# Substitutions in a nanobody against a helix-turn-helix regulator

The starting design is a 120-residue nanobody (VHH) that sits against a largely helical surface of its target, a helix-turn-helix transcriptional regulator from Actinomycetes. All structures and binding outcomes here are computed, not measured.

Target: MTIEPASGRHLVGILLAAYGLTAREREICLEVMTGHSTAAIADRLSISPHTVQDHLKAAFTKVGVRSRGELVATLRPDDPTAKP

Starting design: QVKLQQSGGGLVQPGGSLRLSCAASESINAPQVMGWYRQAPGNQRELVATILNPTNIHYADSVKGRFTISRDNAKNTVYLQMNNLEPGDTAVYYCNLVVAPRGKRPKYYWGQGTQVTVSS

Predicted complex (target, then binder):
């Protein structure tokens, strides 16, 4: 029997903490996982797009990835075939 | 290969308490998160609680104030103290370990599951 995670969002959040991300870096990475653009994230958090990019660069270093695509691929929940 | 061995669970009346335990077969030298999920028949598996360390803990809203997750790193064991149990807590409870190696996809390990039944 395949075991499915009941919620990926909260698990991703605490997993980001395990990689050593700050609270702000985790918040931004979760927005990226949801599919929001840098500009949308900047607007939602009332910071500049440059500041969002700086946080993402720090997060990439901590997770060990080089792009937002790699970040998403690395952190995506385990079993996409599992249905709610 | 890490294995998770669960113990605890059982049948309890509403308002009762149970303590679940889950031991990992070995220590892992990498960032890791332990947690508990539960699944009732016909429902999706849902998160109950996760712990990285004593300052990084998350609880589902439905269990806040009633359940307490804790971890004994020396024993590679995570616990779930469940107080003031309700019929809605009836489910199979699964222990979870997520290992986060830098630059690689997280690895997920699951315990065998233990039944918790809250019935008058």
């Amino acid at each position: 029997m395949t075991i499915e995670p009941a919620s990926g969002r909260h698990l991703v959040g605490i997993l980001l903490a395990a990689y050593g991300l700050t609270a702000r870096e985790r918040e931004i990475c979760l927005e990226v996982m949801t599919g929001h653009s840098t500009a949308a994230i900047a607007d939602r958090l009332s910071i500049s797009p440059h500041t969002v990019q700086d946080h993402l660069k720090a997060a990439f270093t901590k997770v060990g990835v080089r792009s937002r695509g790699e970040l998403v691929a690395t952190l995506r929940p385990d079993d996409p075939t599992a249905k709610p | 290969q890490v294995k998770l061995q669960q113990s605890g669970g059982g049948l309890v009346q509403p308002g009762g308490s149970l303590r679940l335990s889950c031991a990992a077969s070995e220590s892992i030298n990498a960032p890791q998160v332990m947690g508990w999920y539960r699944q009732a028949p016909g429902n999706q598996r849902e998160l109950v609680a996760t712990i990285l360390n004593p300052t990084n803990i998350h609880y589902a809203d439905s269990v806040k104030g009633r359940f307490t997750i804790s971890r004994d790193n020396a024993k590679n064991t995570v616990y779930l103290q469940m107080n003031n149990l309700e019929p809605g807590d009836t489910a199979v409870y699964y222990c979870n370990l997520v290992v986060a190696p830098r630059g690689k996809r997280p690895k997920y390990y699951w315990g065998q599951g233990t039944q918790v039944t809250v019935s008058s």

Numbering runs sequentially along each chain, not by an antibody scheme. The binder's three recognition loops, CDR1 to CDR3, cover a hydrophobic patch formed by target Leu11, Ile14, Leu15, Ala17, Ala18 and Tyr19. Binder His58 hydrogen-bonds to target His10, while CDR3 bonds to the target backbone at Thr61, Val63 and Ala73.

## Step 1: Val33 to His, Pro106 to Phe

Relative to the starting design, this pair probably binds far worse. Originally, CDR1's Val33 rests on target Ile14, and CDR3's Pro106 on target Leu15 and Thr74. The variant cannot be placed reliably, so its contacts offer no explanation. The start remains the running best.

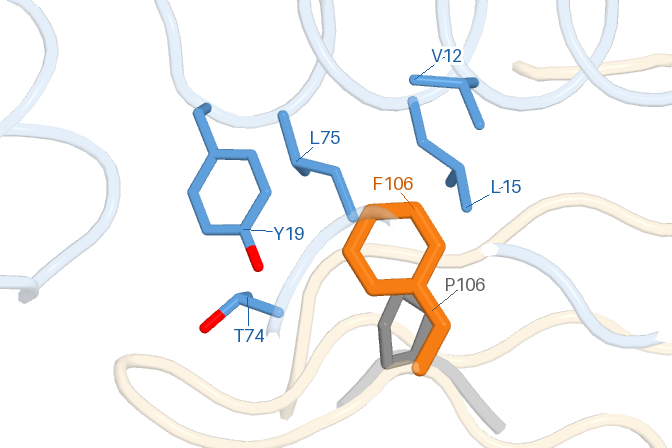
Pro106 to Phe, with the old side chain gray, the new one orange, and target residues including Leu15, Tyr19 and Thr74 blue. These views use one predicted model apiece and draw its polar contacts as dashes; the text goes by what most predictions agree on, which may be fewer bonds.

## Step 2: Asn56 to Phe, Ala100 to Val

After these substitutions, the binder is predicted to bind tighter. In CDR2, Asn56 only grazes the target, whereas Phe56 lies against target Ala17 and Arg26. In CDR3, Val100 keeps target Tyr19 and trades Leu15 for Ala18. Added nonpolar surface plausibly helps, though neither substitution is isolated. Both carry forward.

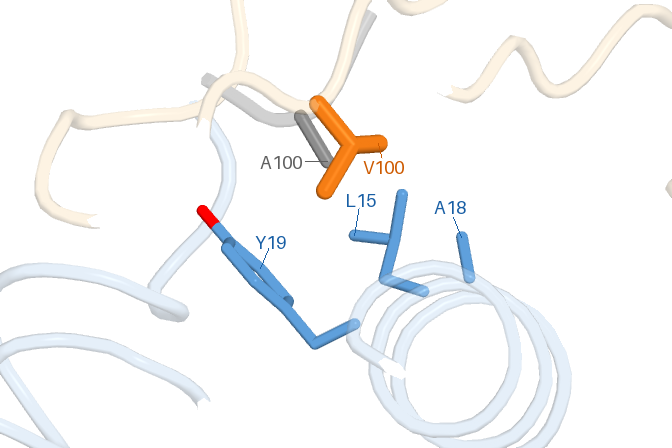
Ala100 to Val beside target Leu15, Ala18 and Tyr19.

## Step 3: Val100 to Ala, Pro101 to Gly

This variant's predicted binding roughly parallels the running best. Binder Ala100 gives up target Ala18, while the backbone of neighboring Gly101 gains a hydrogen bond to target Tyr19 and that of binder Lys104 loses one. Gains and losses may cancel. Neither substitution is kept.

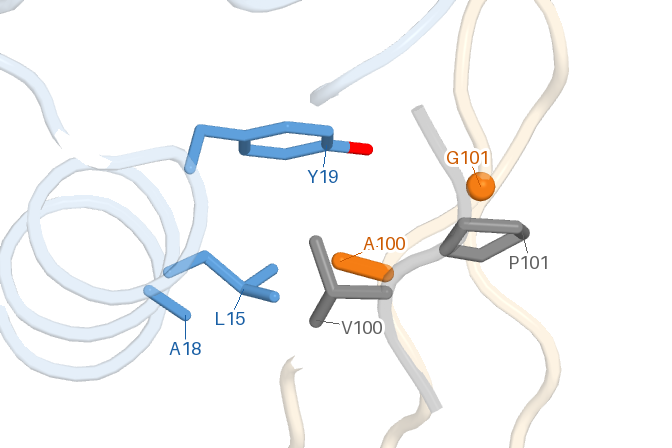
Val100 to Ala and Pro101 to Gly near target Leu15, Ala18 and Tyr19.

## Step 4: His58 to Tyr, Val98 to Ile

Owing to this pair, the modelled complex strengthens greatly. In the running best, CDR2's His58 leans on target His10; Tyr58 reaches target Ser7 as well. CDR3's Ile98 stays on target Leu15 with one more carbon, and binder Gly103 gains a backbone hydrogen bond with target Lys62. Either larger side chain may fill the interface better. Both carry forward.

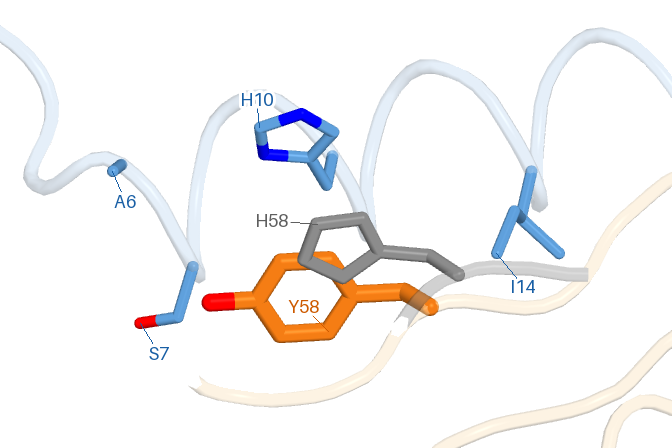
His58 to Tyr beside target Ser7, His10 and Ile14.

## Step 5: Ile98 to Leu, Gly103 to Ser

Given these substitutions, binding is expected to fall far short of the running best. Binder Leu98 still meets target Leu15, and binder Ser103 keeps the bond with target Lys62 while adding one to Thr61's backbone. The contacts do not explain the drop, though leucine's different branching may fit poorly. Both are discarded.

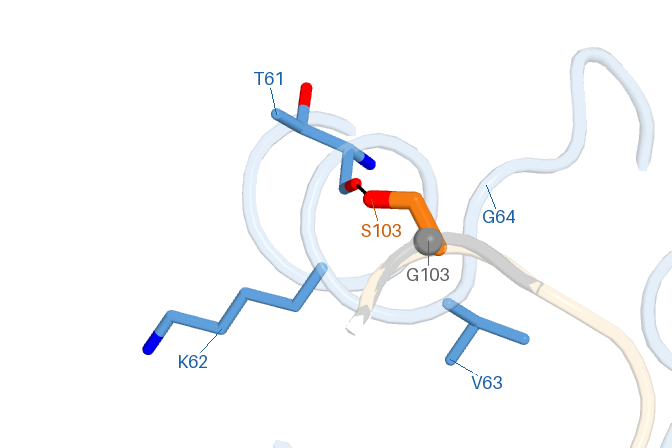
Gly103 to Ser beside target Thr61, Lys62, Val63 and Gly64.

## Step 6: Pro31 to Met, Arg102 to Ile

Relative to the running best, this variant is predicted to bind worse. CDR1's Met31 touches target Ala18 as proline does, and CDR3's Ile102, like the arginine, only skims the surface. Binder Gly103 switches its backbone bond from target Lys62 to Val63, suggesting a loop shift. The pair is dropped.

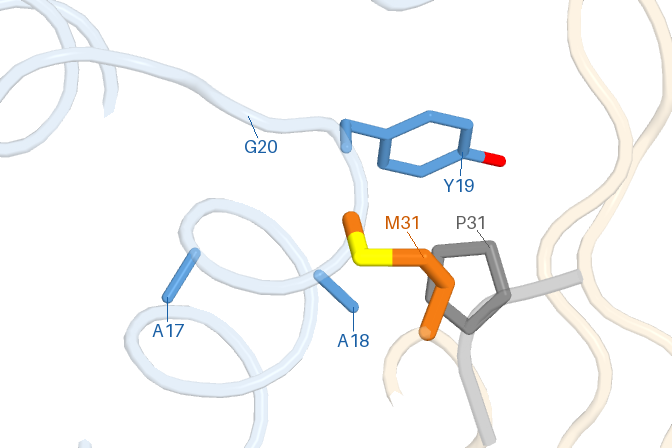
Pro31 to Met near target Ala17, Ala18 and Tyr19.

## Step 7: Thr50 to Trp, Phe56 to Val, Tyr108 to Thr

After these three substitutions, the modelled binder likely binds much more loosely. CDR2's Trp50 reaches target His10, Leu11 and Ile14, where threonine makes little contact. However, binder Val56 lets go of target Ala17 and Arg26, and CDR3's Thr108 loses target Asp78. These losses may outweigh the gain, or tryptophan may crowd the helix. None is kept.

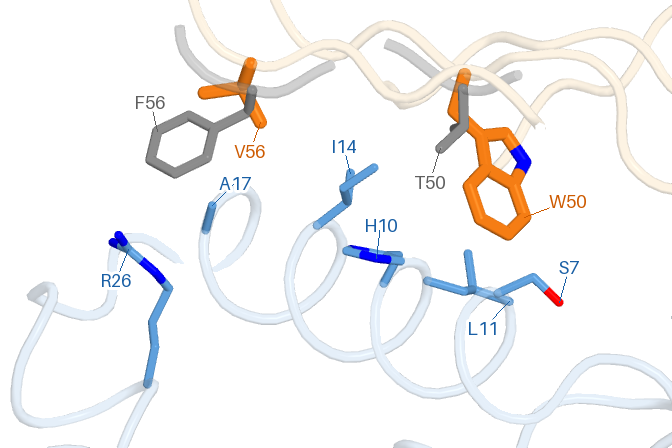
Thr50 to Trp and Phe56 to Val with target His10, Leu11, Ile14, Ala17 and Arg26.

## Step 8: Val33 to Ile, Phe56 to Tyr, Pro106 to Glu

This variant's computed binding underperforms the running best by a wide margin. Binder Ile33 extends to target Leu15 and Ala18, and binder Tyr56 hydrogen-bonds to target Arg26. Binder Glu106 bonds to target Tyr19 but also lies on Leu15, which binder Ile98 no longer covers. A charge against that hydrophobic residue may cost more than the new bonds return. All are dropped.

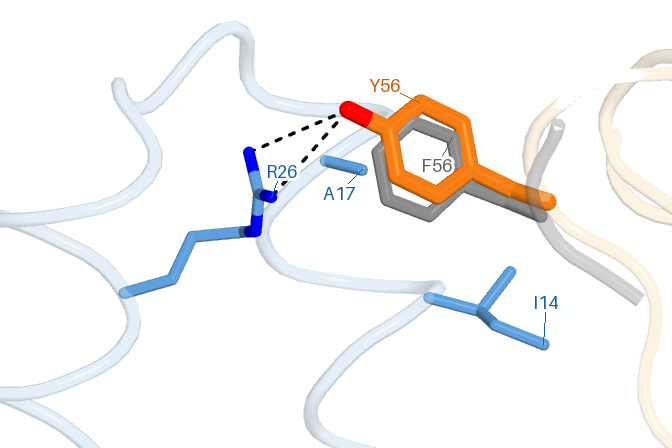
Phe56 to Tyr beside target Ile14, Ala17 and Arg26.

## Step 9: Phe56 to Leu, Tyr58 to Pro

With this pair, the predicted complex weakens sharply. Binder Leu56 moves from target Ala17 and Arg26 to Ile14, and binder Pro58 keeps target His10 but exchanges Ser7 for Ile14. Proline removes both an aromatic ring and a backbone hydrogen-bond donor, which may distort CDR2. The running best stands.

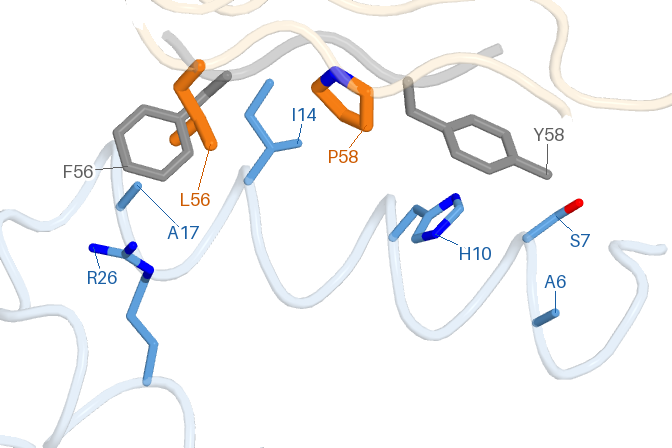
Tyr58 to Pro and Phe56 to Leu with target Ser7, His10, Ile14, Ala17 and Arg26.

## Step 10: Phe56 to Tyr, Arg102 to Tyr

Given two new tyrosines, binding is expected to about equal the running best. Binder Tyr56 retains its packing and adds a hydrogen bond to target Arg26, while binder Tyr102 settles against target Lys62. The bond may merely replace one to water. Neither is kept, but the result casts suspicion on the other substitutions in step 8.

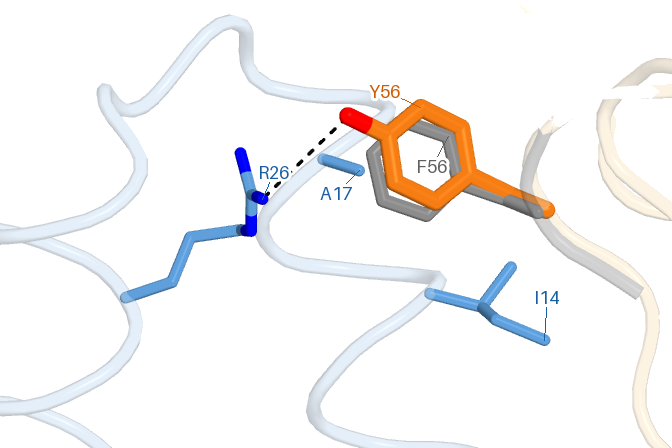
Phe56 to Tyr near target Ile14, Ala17 and Arg26.

## Step 11: Phe56 to Leu, Arg102 to Pro

Relative to the running best, this pair is predicted to bind about the same. Binder Leu56 only brushes target Ile14 and Ala17, and binder Pro102 stays marginal to target Lys62. The ring at 56 thus looks dispensable, implicating Pro58 in step 9. The running best is unchanged.

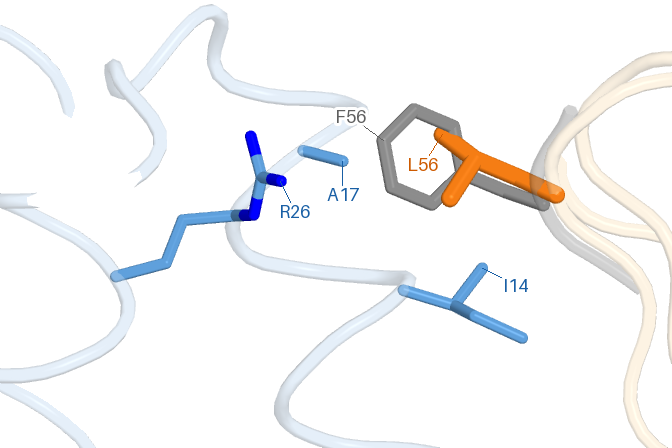
Phe56 to Leu beside target Ile14, Ala17 and Arg26.

## Step 12: Thr50 to Ala, Tyr108 to Phe

After these substitutions, the binder is expected to bind more loosely. Binder Ala50, like threonine, hardly reaches target Leu11 and Ile14. Binder Phe108 loses target Asp78, suggesting that tyrosine's hydroxyl suits this acidic neighbor, although the alanine may share the cost. Both are dropped.

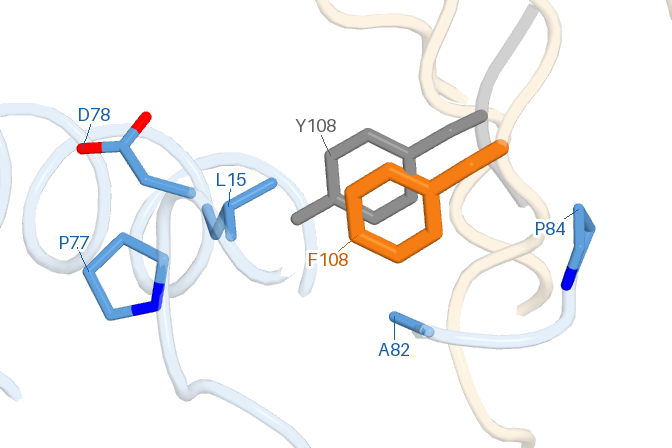
Tyr108 to Phe with target Leu15, Pro77 and Asp78.

## Step 13: Ile98 to Tyr, Tyr108 to Ser

This variant's predicted binding underperforms the running best. Binder Tyr98 covers target Leu11 as well as Leu15, but binder Ser108 has no lasting contact, and the backbone bond to target Lys62 disappears. Serine is probably too short to reach target Asp78. Neither carries forward.

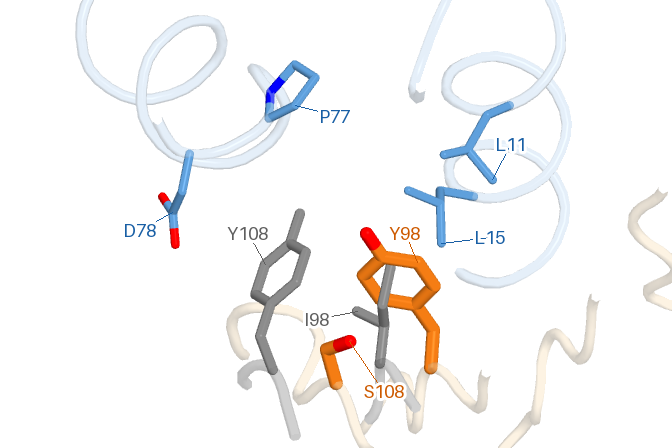
Ile98 to Tyr and Tyr108 to Ser with target Leu11, Leu15, Pro77 and Asp78.

## Step 14: Phe56 to Met, Gly103 to Ser

With this pair, the modelled complex holds about as before. Binder Met56 rests on target Ile14 instead of Ala17 and Arg26. Binder Ser103 preserves the backbone bond with target Lys62 and adds side-chain bonds to the target backbone at Thr61 and Lys62. Serine appears tolerated, pointing to Leu98 as the liability in step 5. The running best stays.

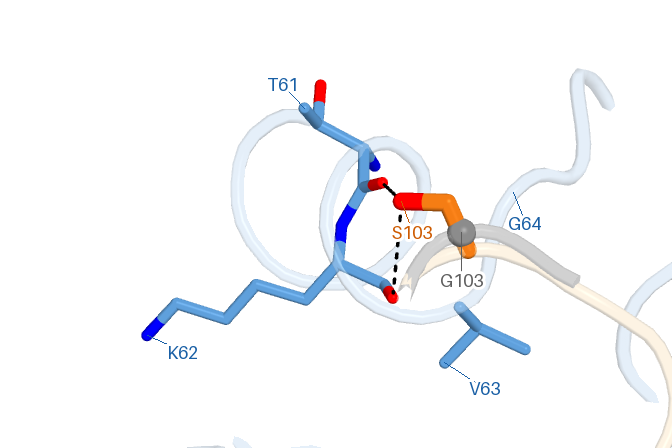
Gly103 to Ser near target Thr61, Lys62, Val63 and Gly64.

## Step 15: Ile57 to Thr, Tyr58 to Asn, Gly103 to Leu

Given these substitutions, binding is expected to fall short of the running best. Binder Thr57 loses a faint contact with target Ile14, and binder Asn58 bonds to target His10's backbone but leaves Ser7. Binder Leu103 meets target Gly64 and forfeits the Lys62 bond. Losing either the ring or that bond could matter. None is kept.

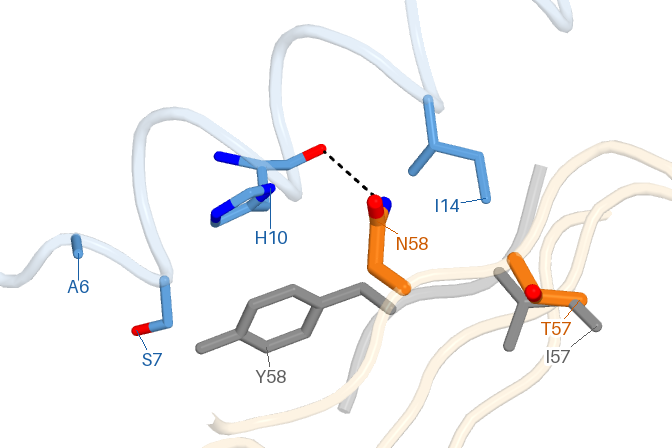
Tyr58 to Asn and Ile57 to Thr with target Ser7, His10 and Ile14.

## Step 16: Phe56 to Asp, Pro101 to Trp, Pro106 to Phe

Relative to the running best, this variant is predicted to bind far worse. Binder Asp56 scarcely engages the target. Binder Phe106 spreads over target Leu15, Tyr19 and Leu75, while the backbone bond to target Tyr19 passes from binder Lys104 to Trp101. A rearranged CDR3 or a charge beside the hydrophobic patch may be responsible. All are discarded.

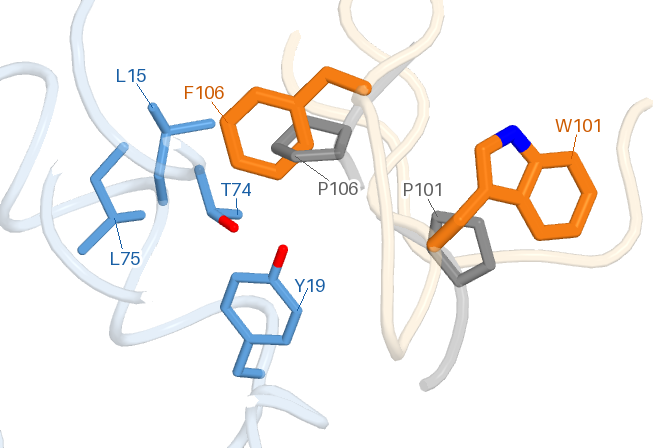
Pro106 to Phe and Pro101 to Trp with target Leu15, Tyr19, Thr74 and Leu75.

## Step 17: Ile57 to Leu, Pro101 to Arg, Arg105 to Pro

After these substitutions, the modelled binder likely binds tighter. Binder Leu57 and Arg101 remain at the fringes of target Ile14 and Tyr19, respectively, and binder Pro105 touches target Thr74 less than arginine does. The contacts do not explain the gain; proline may stiffen CDR3 in a useful shape. All three carry forward.

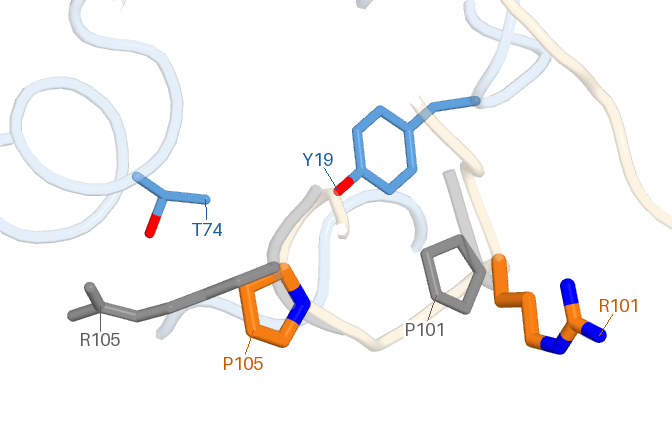
Arg105 to Pro and Pro101 to Arg near target Tyr19 and Thr74.

## Step 18: Pro106 to Trp, Tyr108 to Gln

This variant's predicted binding greatly underperforms the running best. Binder Trp106 leaves target Tyr19 for Leu15, Leu75 and Pro77, and binder Gln108 loses target Asp78. Binder Lys104 loses its backbone bonds to target Tyr19 and Val63, suggesting that the bulky ring displaces the loop. Both are dropped.

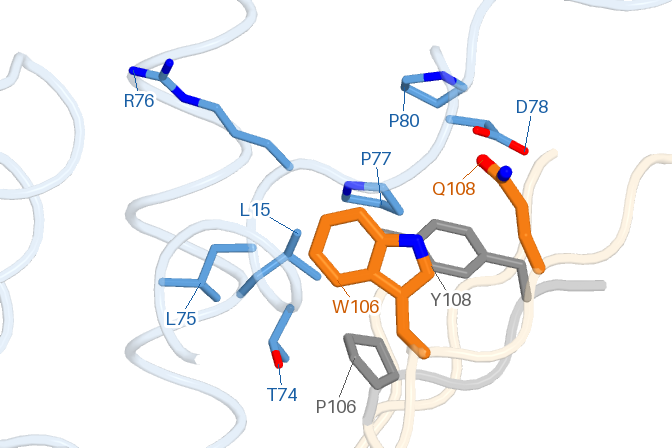
Pro106 to Trp and Tyr108 to Gln with target Leu15, Leu75, Pro77 and Asp78.

## Step 19: Arg101 to Leu, Gly103 to Thr, Lys104 to Asp

Owing to these substitutions, the computed complex weakens. Binder Leu101 stays peripheral, while Thr103 and Asp104 lose the backbone bonds to target Lys62, Val63 and Tyr19. A new bond from binder Arg102 to target Lys62 apparently cannot compensate. None is kept.

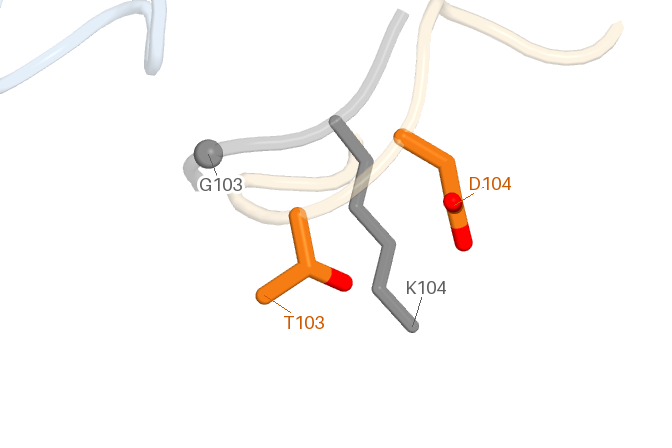
Gly103 to Thr and Lys104 to Asp, with the old binder laid onto the new pose and no target residue near enough to draw.

## What this target wants from a binder

The overall best design comes from step 17: QVKLQQSGGGLVQPGGSLRLSCAASESINAPQVMGWYRQAPGNQRELVATILNPTFLYYADSVKGRFTISRDNAKNTVYLQMNNLEPGDTAVYYCNLIVVRRGKPPKYYWGQGTQVTVSS

It carries Asn56 to Phe, Ile57 to Leu, His58 to Tyr, Val98 to Ile, Ala100 to Val, Pro101 to Arg and Arg105 to Pro. It is predicted to bind far better than the start, with a confidently modelled interface.

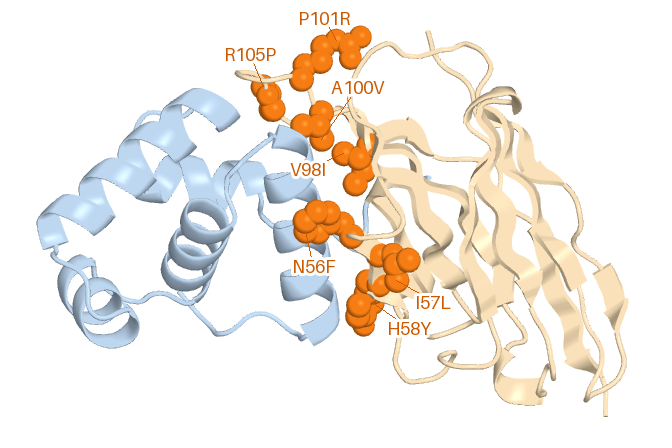
The final complex, with the target pale blue, the binder pale orange, and side chains that differ from the start as orange spheres.

The predictions favor compact nonpolar side chains over target Ile14, Leu15, Ala17, Ala18 and Tyr19, supplied by binder Pro31, Val33, Leu52, Ile98, Val100 and Pro106. They also favor two binder tyrosines, Tyr58 against target Ser7 and His10, and Tyr108 against target Asp78. The CDR3 tip holds target Tyr19, Lys62 and Val63 through its backbone, and fares best with small glycine or serine at binder position 103.

Binder position 56 is more forgiving, accepting Phe, Tyr, Leu or Met, and position 102 accepts Arg, Tyr or Pro. Because substitutions come in groups, these preferences are inferences. On that basis, the predictions favor avoiding bulk or charge at binder 106, leucine at 98, the loss of either tyrosine, and extra contacts gained at the expense of CDR3's backbone hydrogen bonds.